The starting design is a 91-residue helical minibinder modelled against the CRISPR-associated endoribonuclease Cas2 from Alphaproteobacteria.

Target sequence: MWIFVMFDLPVDTKAHAREATKFREFLLDQGFEKSQFSVYARFCNGKEQFETYMRRIEANLPQRGDIHVLSFTDRQYENIVRFSGQRKRRPKKNPDQLALF

Starting binder: SNEEIYENMIALLILLLILLKKQGLSSKIMEKIIKALHKVFVSFSKGRSEKTIKYLRKFMDMLRENFDEDDELFQKVMSEAEKTLKLLESQ

Modelled complex:
């Protein structure tokens, strides 16, 4: 199961920029990897681990900005890839495939 | 249903990230595209159906401006976006 964190944080002041940096560093410290600009991802072994990361994120939210946390299963990923035309019908087991985003 | 729309939006995100990885777009353009999709997720999570539709259409227009219509993965991303749009409009 995967967790994606998408965010749009203000950086218009030094204080806002420091807060945004602190949140990015927090995600990296929790084992998230940057997939694309403002999109961080981590693999979770199950629902219990997902809920643990959700609580940690909630405790470390910046005061400003929009943050959206997404979850999906390996089956949801496989179904998406399988219906995307000429792609392989099963995803790779290696989490590094999503880390390349 | 909201669950069906959310699942299609997740599919849209995954396909977009694969498409962006494949293409050699500038980091500025990629940031704009990702931010546009983020607005769709945020407005949807807030229950703002008309805003969600508006942002999704803007996202689709941005993709059309930056990708070749003949690209198969682009077509799949647009197809998922159209499915999501139809679900939103049917509510």
């Amino acid at each position: 199961m995967w967790i994606f964190v998408m965010f749009d944080l203000p950086v218009d002041t030094k204080a806002h920029a420091r807060e945004a940096t602190k949140f990015r560093e927090f995600l990296l410290d929790q084992g998230f990897e940057k997939s694309q600009f403002s999109v961080y991802a981590r693999f979770c072994n199950g629902k219990e681990q997902f809920e643990t990361y959700m609580r940690r994120i909630e405790a470390n939210l910046p005061q400003r900005g929009d943050i959206h946390v997404l979850s999906f299963t390996d089956r949801q990923y496989e179904n998406i890839v399988r219906f995307s035309g000429q792609r392989k019908r099963r995803p790779k087991k290696n989490p590094d495939q999503l880390a390349l985003f | 249903s909201n669950e069906e729309i959310y699942e299609n939006m997740i599919a849209l995100l995954i396909l977009l990230l694969i498409l962006l990885k494949k293409q050699g777009l500038s980091s500025k353009i990629m940031e704009k595209i990702i931010k546009a999709l983020h607005k769709v997720f945020v407005s949807f999570s807030k229950g703002r159906s008309e805003k969600t539709i508006k942002y999704l259409r803007k996202f689709m227009d941005m993709l059309r401006e930056n990708f070749d219509e003949d690209d198969e993965l682009f077509q799949k991303v647009m197809s998922e976006a159209e499915k999501t749009l139809k679900l939103l409009e049917s509510q």

The binder's first helix lays I10, L13, I14 and L17 across a largely hydrophobic surface that includes target F4, M6, F72, Y77 and I80. Its second helix runs from target F37 to D8, D66 and H68, and its fourth reaches target F83 and S84. All structures and binding changes here are computed, and none is measured. Each variant is built on the running best, initially the starting design, and compared with it. Swaps always refer to binder residues.

## Variant 1

Is K76→N predicted to strengthen or weaken binding?

Prediction: Neither; it stays about the same. Lysine lies against target F83 and S84 and hydrogen-bonds to the F83 backbone, whereas the shorter asparagine only grazes them. That bond appears dispensable, and the swap is not kept.

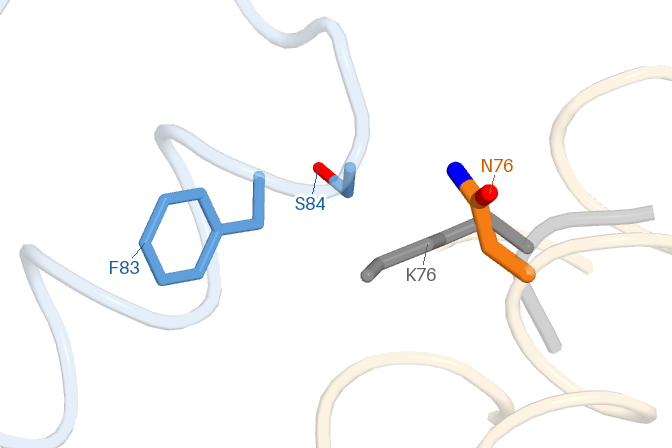
K76→N beside target F83 and S84, with the old side chain gray, the new one orange and target residues blue. Only one of the repeated predictions is pictured each time, with dashes for its possible hydrogen bonds; a bond that most other predictions lack is treated as absent in the text.

## Variant 2

Should A11→M with I34→V be avoided?

Prediction: Yes, modelled binding drops. Binder A11 originally rests on target I80 and binder I34 on target Q36, but the variant cannot be placed reliably. Methionine may crowd the first site, or valine underfill the second. Neither is kept.

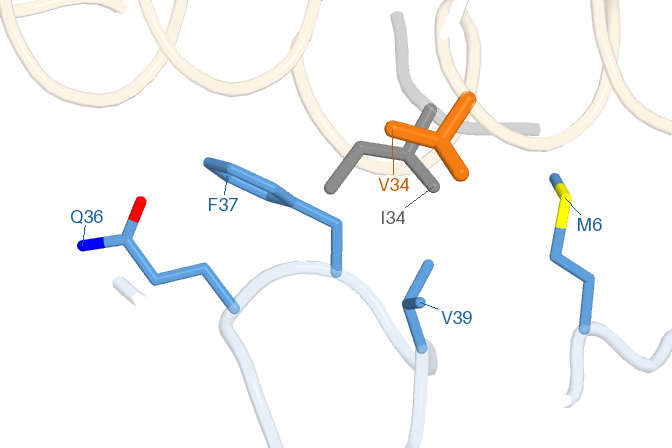
I34→V near target M6, Q36, F37 and V39.

## Variant 3

Should the variant with I18→L and V42→T bind worse than the running best?

Prediction: No, it is expected to bind far better. Leucine keeps isoleucine's contact with target F101. Valine rests against target D66, while threonine's hydroxyl hydrogen-bonds to target H68. Binder I34 and K35 also reach target F37, and binder L17 trades target F101 for V39. Neither swap can be credited alone, and the pair becomes the running best.

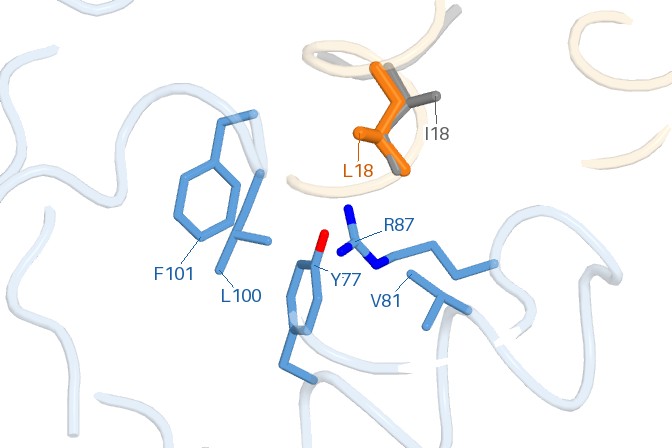
I18→L near target Y77, V81, L100 and F101.

## Variant 4

Do S27→E, M30→G and H38→T damage the interface?

Prediction: No, binding likely benefits. Where serine has no steady contact, glutamate forms a salt bridge with target K34 and leans on F37. Position 30 stays marginal. Threonine touches only target D8, giving up histidine's wider contacts and its hydrogen bonds to the target's D8 and D66 backbones. Binder E31 also pairs with target R24. The new charge pairs may outweigh the losses, and all three swaps carry forward.

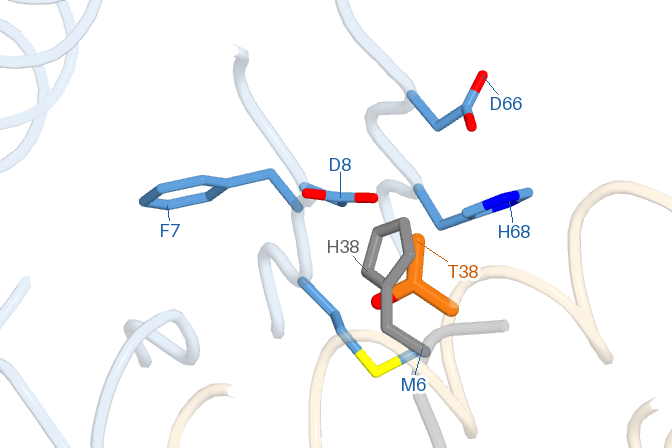
H38→T among target M6, F7, D8, D66 and H68.

## Variant 5

Do L17→F, S26→K and L73→F cost anything in predicted binding?

Prediction: Yes, a great deal. Phenylalanine 17 keeps leucine's contacts with target F4 and V39 and adds F101, but binder I10 loses target F72 and binder E31 loses target R24. Positions 26 and 73 have little contact before or after. The bulky ring may disturb how the first helix sits, though it is not tested alone. The swaps are dropped.

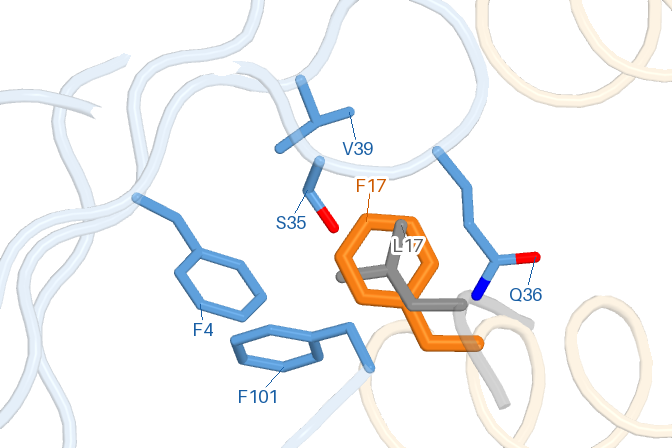
L17→F near target F4, Q36, V39 and F101.

## Variant 6

Are I10→W, A11→S and E31→V predicted to strengthen or weaken binding?

Prediction: To weaken it sharply. Tryptophan meets the same target L70 and F72 as isoleucine, while serine loosens alanine's contact with target I80. Valine still touches target F37 but cannot make glutamate's salt bridge to R24 or hydrogen bonds to S38. Those polar losses plausibly contribute, and nothing is kept.

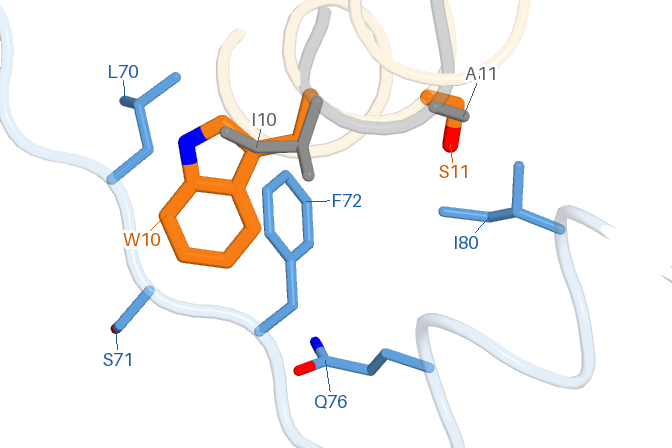
I10→W and A11→S near target L70, F72 and I80.

## Variant 7

Should T38→F with T42→S be avoided?

Prediction: Yes, computed binding falls steeply. Phenylalanine spreads from target D8 onto M6, F7, D66 and H68, while serine loses threonine's hydrogen bonds to H68 and scarcely reaches D66. A nonpolar ring beside two aspartates may be unfavorable despite its wider contact. The running best stands.

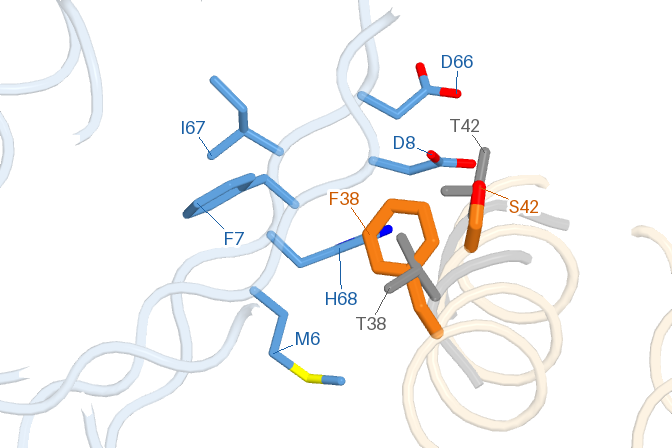
T38→F and T42→S near target M6, D8, D66 and H68.

## Variant 8

Should the variant with L17→F, K21→A and E72→Q bind worse than the running best?

Prediction: Yes, far worse, with no dependable model of the complex. Beforehand, binder L17 sits against target F4, Q36 and V39, binder K21 lies along target F101, and binder E72 just brushes target S84. The recurrence of L17→F raises suspicion, but removing lysine's long chain could also matter. All three are discarded.

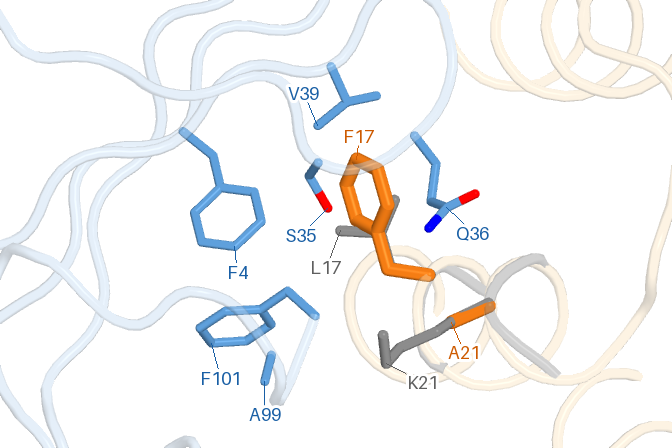
L17→F and K21→A, laid onto the earlier design's pose, near target F4, Q36, V39 and F101.

## Variant 9

Do L13→R, K21→R and K76→Y damage the interface?

Prediction: Yes, binding likely suffers badly, and the variant's position is uncertain. In the running best, binder L13 skims target F4, M6 and L70, while binder K21 and K76 touch target F101 and S84 respectively. Putting arginine's charge into the greasy patch at position 13 is one plausible cause. None is adopted.

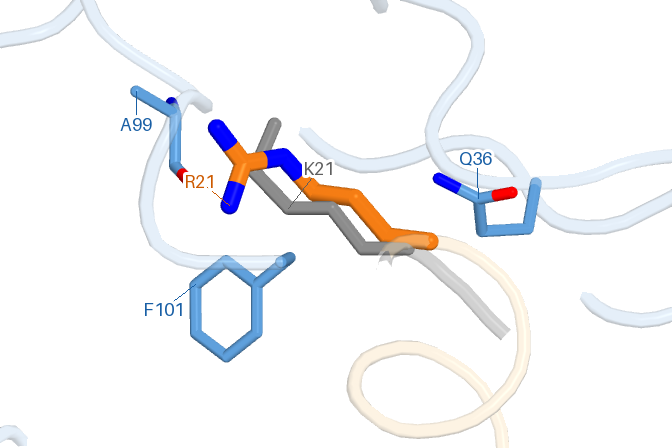
K21→R, laid onto the earlier design's pose, near target Q36, A99 and F101.

## Variant 10

Do L25→V and T42→Y cost anything in predicted binding?

Prediction: No, it holds. Valine sits closer to target F37 than leucine does. Tyrosine keeps threonine's contact with target D66 but loses its hydrogen bonds to H68, which now bonds to binder Y6. The exchange may roughly balance, and the running best is unchanged.

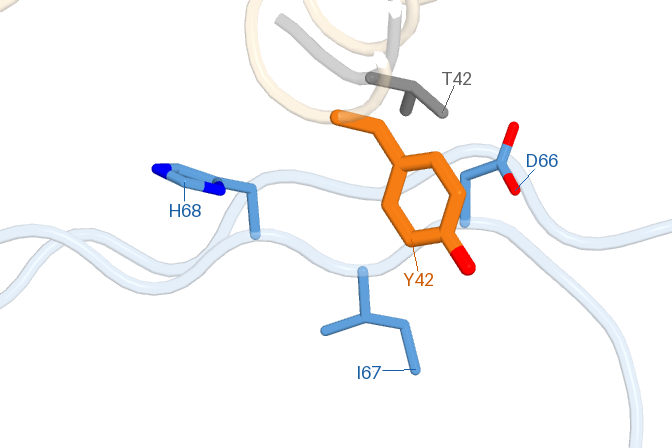
T42→Y beside target D66, I67 and H68.

## Variant 11

Is I10→W alone predicted to strengthen or weaken binding?

Prediction: To weaken it. Both side chains touch target L70 and F72, and binder I14 even gains target F4, so the contacts do not explain the loss. Tryptophan may simply be too large here. Isoleucine stays.

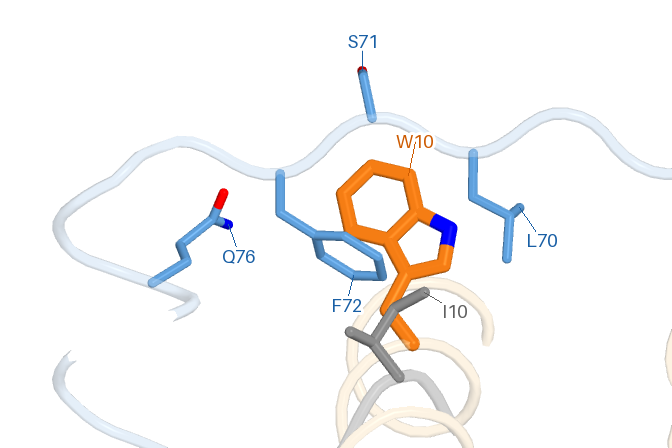
I10→W near target L70, S71, F72 and Q76.

## Variant 12

Should T42→V be avoided?

Prediction: No, it boosts modelled binding. Valine has threonine's shape without the hydroxyl, keeping target D66 and giving up the hydrogen bonds to H68. Binder Y6 moves from target L70 to bond with H68, and binder L13 settles against target F4. Tyrosine 42 accompanies similar shifts without a gain, so valine's compactness may also matter. This return to the starting residue becomes the running best.

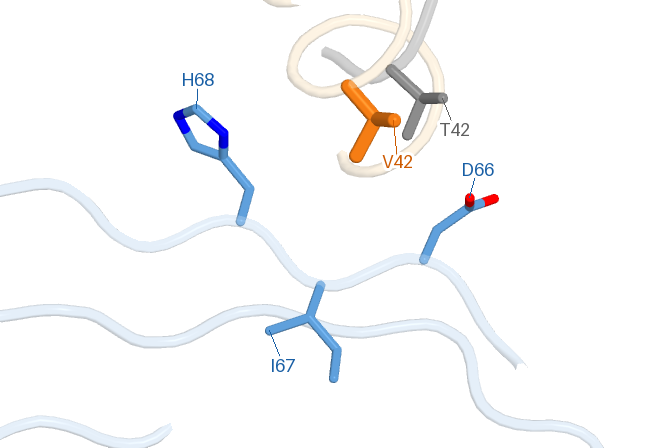
T42→V beside target D66, I67 and H68.

## Variant 13

Should the L25→V variant bind worse than the running best?

Prediction: No, it is expected to bind about equally well. Valine again firms up a faint contact with target F37, and binder E31 regains target R24. These additions seem to count for little, so the loop keeps its leucine.

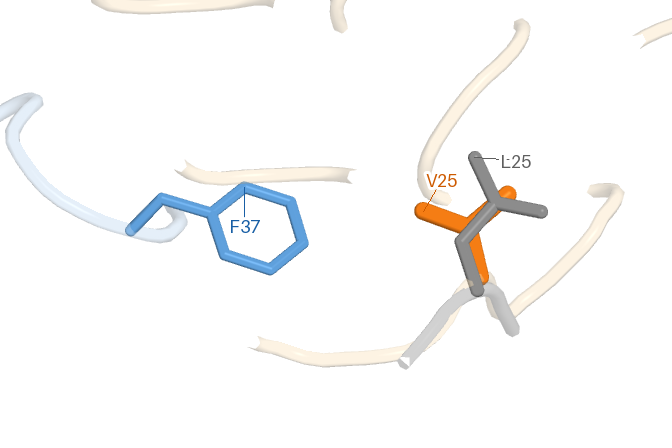
L25→V beside target F37.

## Variant 14

Do V42→T and T52→I damage the interface?

Prediction: Yes, binding likely suffers. Threonine 42 restores its hydrogen bonds to target H68, and binder Y6 loses that partner. Position 52 makes no steady contact either way. This mirrors variant 12, suggesting that valine suits the current design better, and both swaps are dropped.

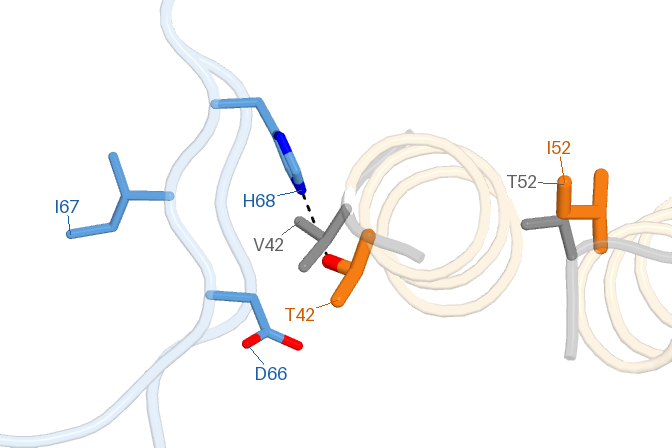
V42→T beside target D66, I67 and H68.

## Variant 15

Do L17→F, E31→R and L37→H cost anything in predicted binding?

Prediction: Yes, heavily, and no trustworthy arrangement emerges. The swaps alter the binder residues that meet target F4 and Q36 (position 17), S38 (31) and M6 (37). Arginine reverses a charge near target R24, and histidine brings polarity to a hydrophobic contact. Any of the three could be responsible, and none is kept.

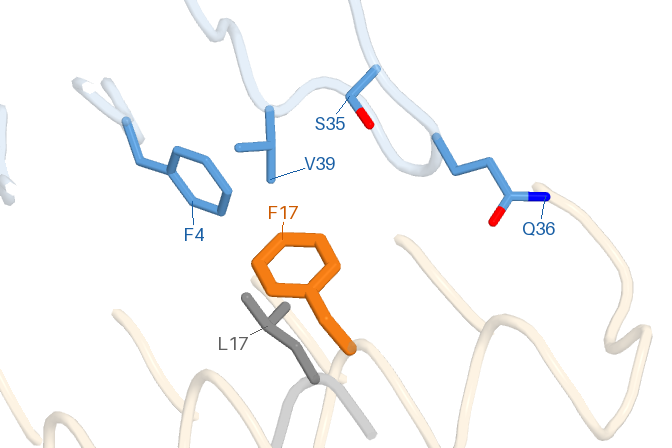
L17→F near target F4, S35, Q36 and V39.

## Variant 16

Are I10→P, L18→M and E31→L predicted to strengthen or weaken binding?

Prediction: To weaken it greatly. Proline still touches target F72 but tends to distort helices. Methionine reaches target F101, where leucine has only faint contacts nearby. Leucine 31 lies against target F37 and S38 without glutamate's hydrogen bonds, and binder Y6 loses target H68. Helix strain and lost polar bonds are both plausible causes. The running best stands.

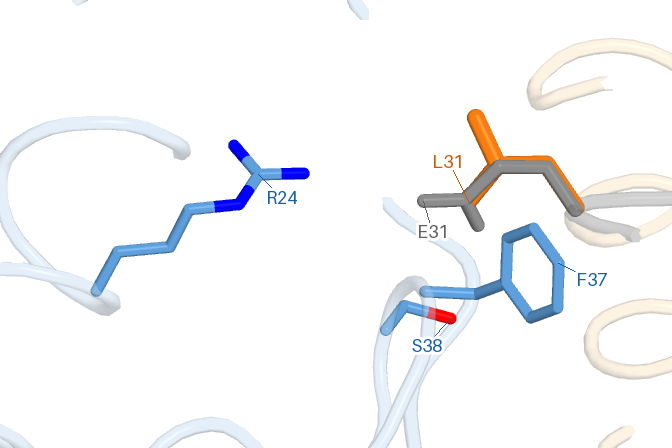
E31→L near target R24, F37 and S38.

## Variant 17

Should L18→I with S26→P be avoided?

Prediction: Not necessarily; the pair is neutral in the model. Both residues at position 18 only skim target Y77, V81, Q86 and L100, and the loop proline, like serine, grazes target F37. With positions 18 and 42 both reverted without apparent penalty, the large gain in variant 3 remains unexplained and may depend on its background. Neither swap is kept.

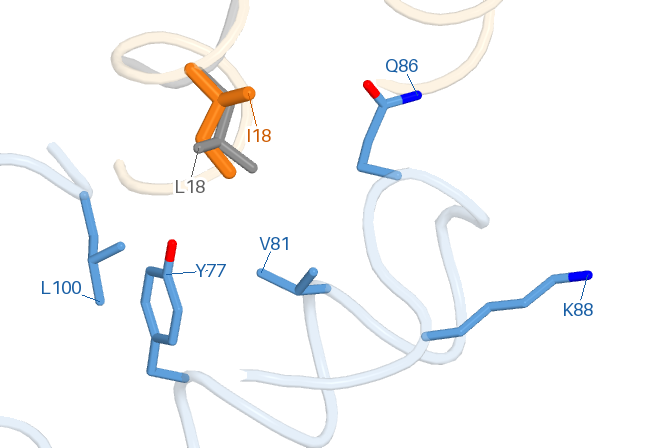
L18→I near target Y77, V81, Q86 and L100.

## Variant 18

Should the K76→E variant bind worse than the running best?

Prediction: No, expected binding is about the same. Glutamate keeps lysine's contact with target S84 and adds a hydrogen bond to it. Tolerance of the opposite charge suggests that this position contributes little. Lysine stays.

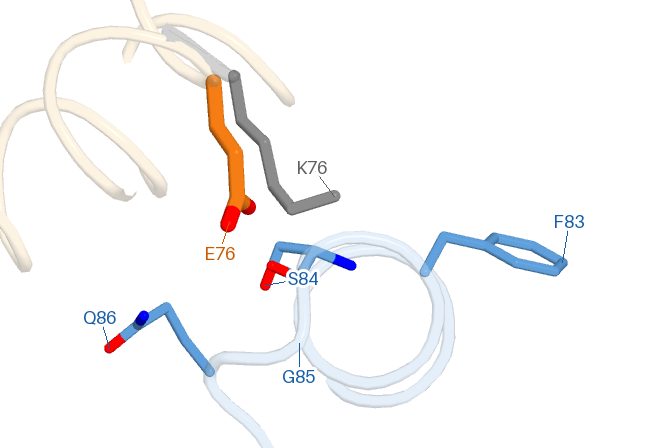
K76→E near target F83, S84, G85 and Q86.

## Variant 19

Do Y6→F, I14→S and K35→Y damage the interface?

Prediction: Yes, binding likely suffers severely, and the binder shifts on the target. Phenylalanine lacks tyrosine's hydroxyl and leaves target H68 for F72 and Q76. Serine abandons isoleucine's place among target F72, Y77 and I80 and touches F83. Tyrosine 35 hydrogen-bonds to target D66 and H68 but forfeits lysine's salt bridge to D8. Losing hydrophobic and polar anchors together probably unseats the binder, and the swaps are discarded.

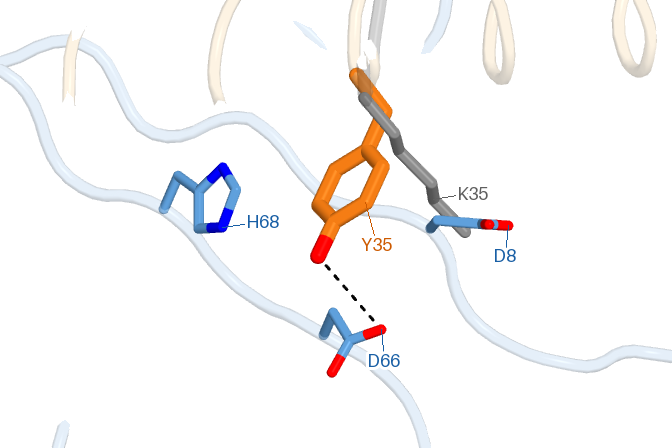
K35→Y near target D8, D66 and H68, with the old binder laid onto the new pose.

## The resulting design

The overall best is variant 12, which differs from the start by I18→L, S27→E, M30→G and H38→T. It is predicted to bind far better than the start, with a confidently modelled interface.

Final binder: SNEEIYENMIALLILLLLLLKKQGLSEKIGEKIIKALTKVFVSFSKGRSEKTIKYLRKFMDMLRENFDEDDELFQKVMSEAEKTLKLLESQ

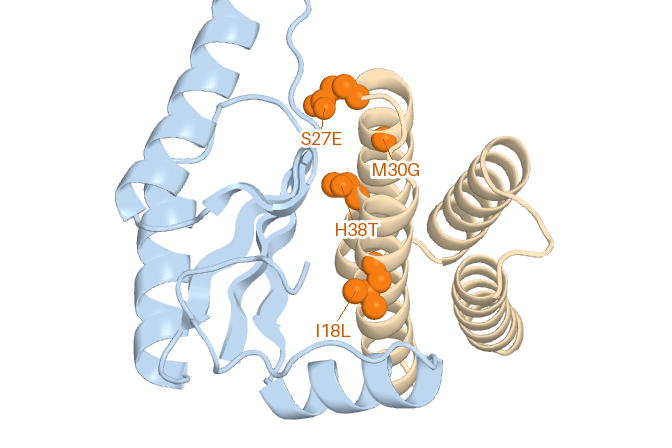
The whole final complex, with the target pale blue, the binder pale orange and side chains that differ from the start as orange spheres.

## What does this target want from a binder?

The predictions favor medium-sized aliphatic side chains on the first helix: binder I10, L13, I14 and L17 cover target F4, M6, V39, L70, F72, Y77 and I80, with small A11 beside target I80. On the second helix, binder I34, L37 and F41 extend this nonpolar face.

Around it, they favor matched polar partners: binder Y6 with target H68, E31 with target S38, and K35 with target D8. Binder K21 lies along target F101 and bonds to the backbone of target A99. Compact T38 and V42 suit the region around target D66, though T38 arrives together with E27 and G30 and shares their credit. Binder positions 18, 25, 26 and 76 tolerate some change.

The predictions argue most directly against tryptophan at binder position 10 and, in the later designs, threonine at 42. Phenylalanine at 17, replacing E31, and putting charged or polar residues at 13 or 14 all accompany large predicted losses, but only alongside other swaps.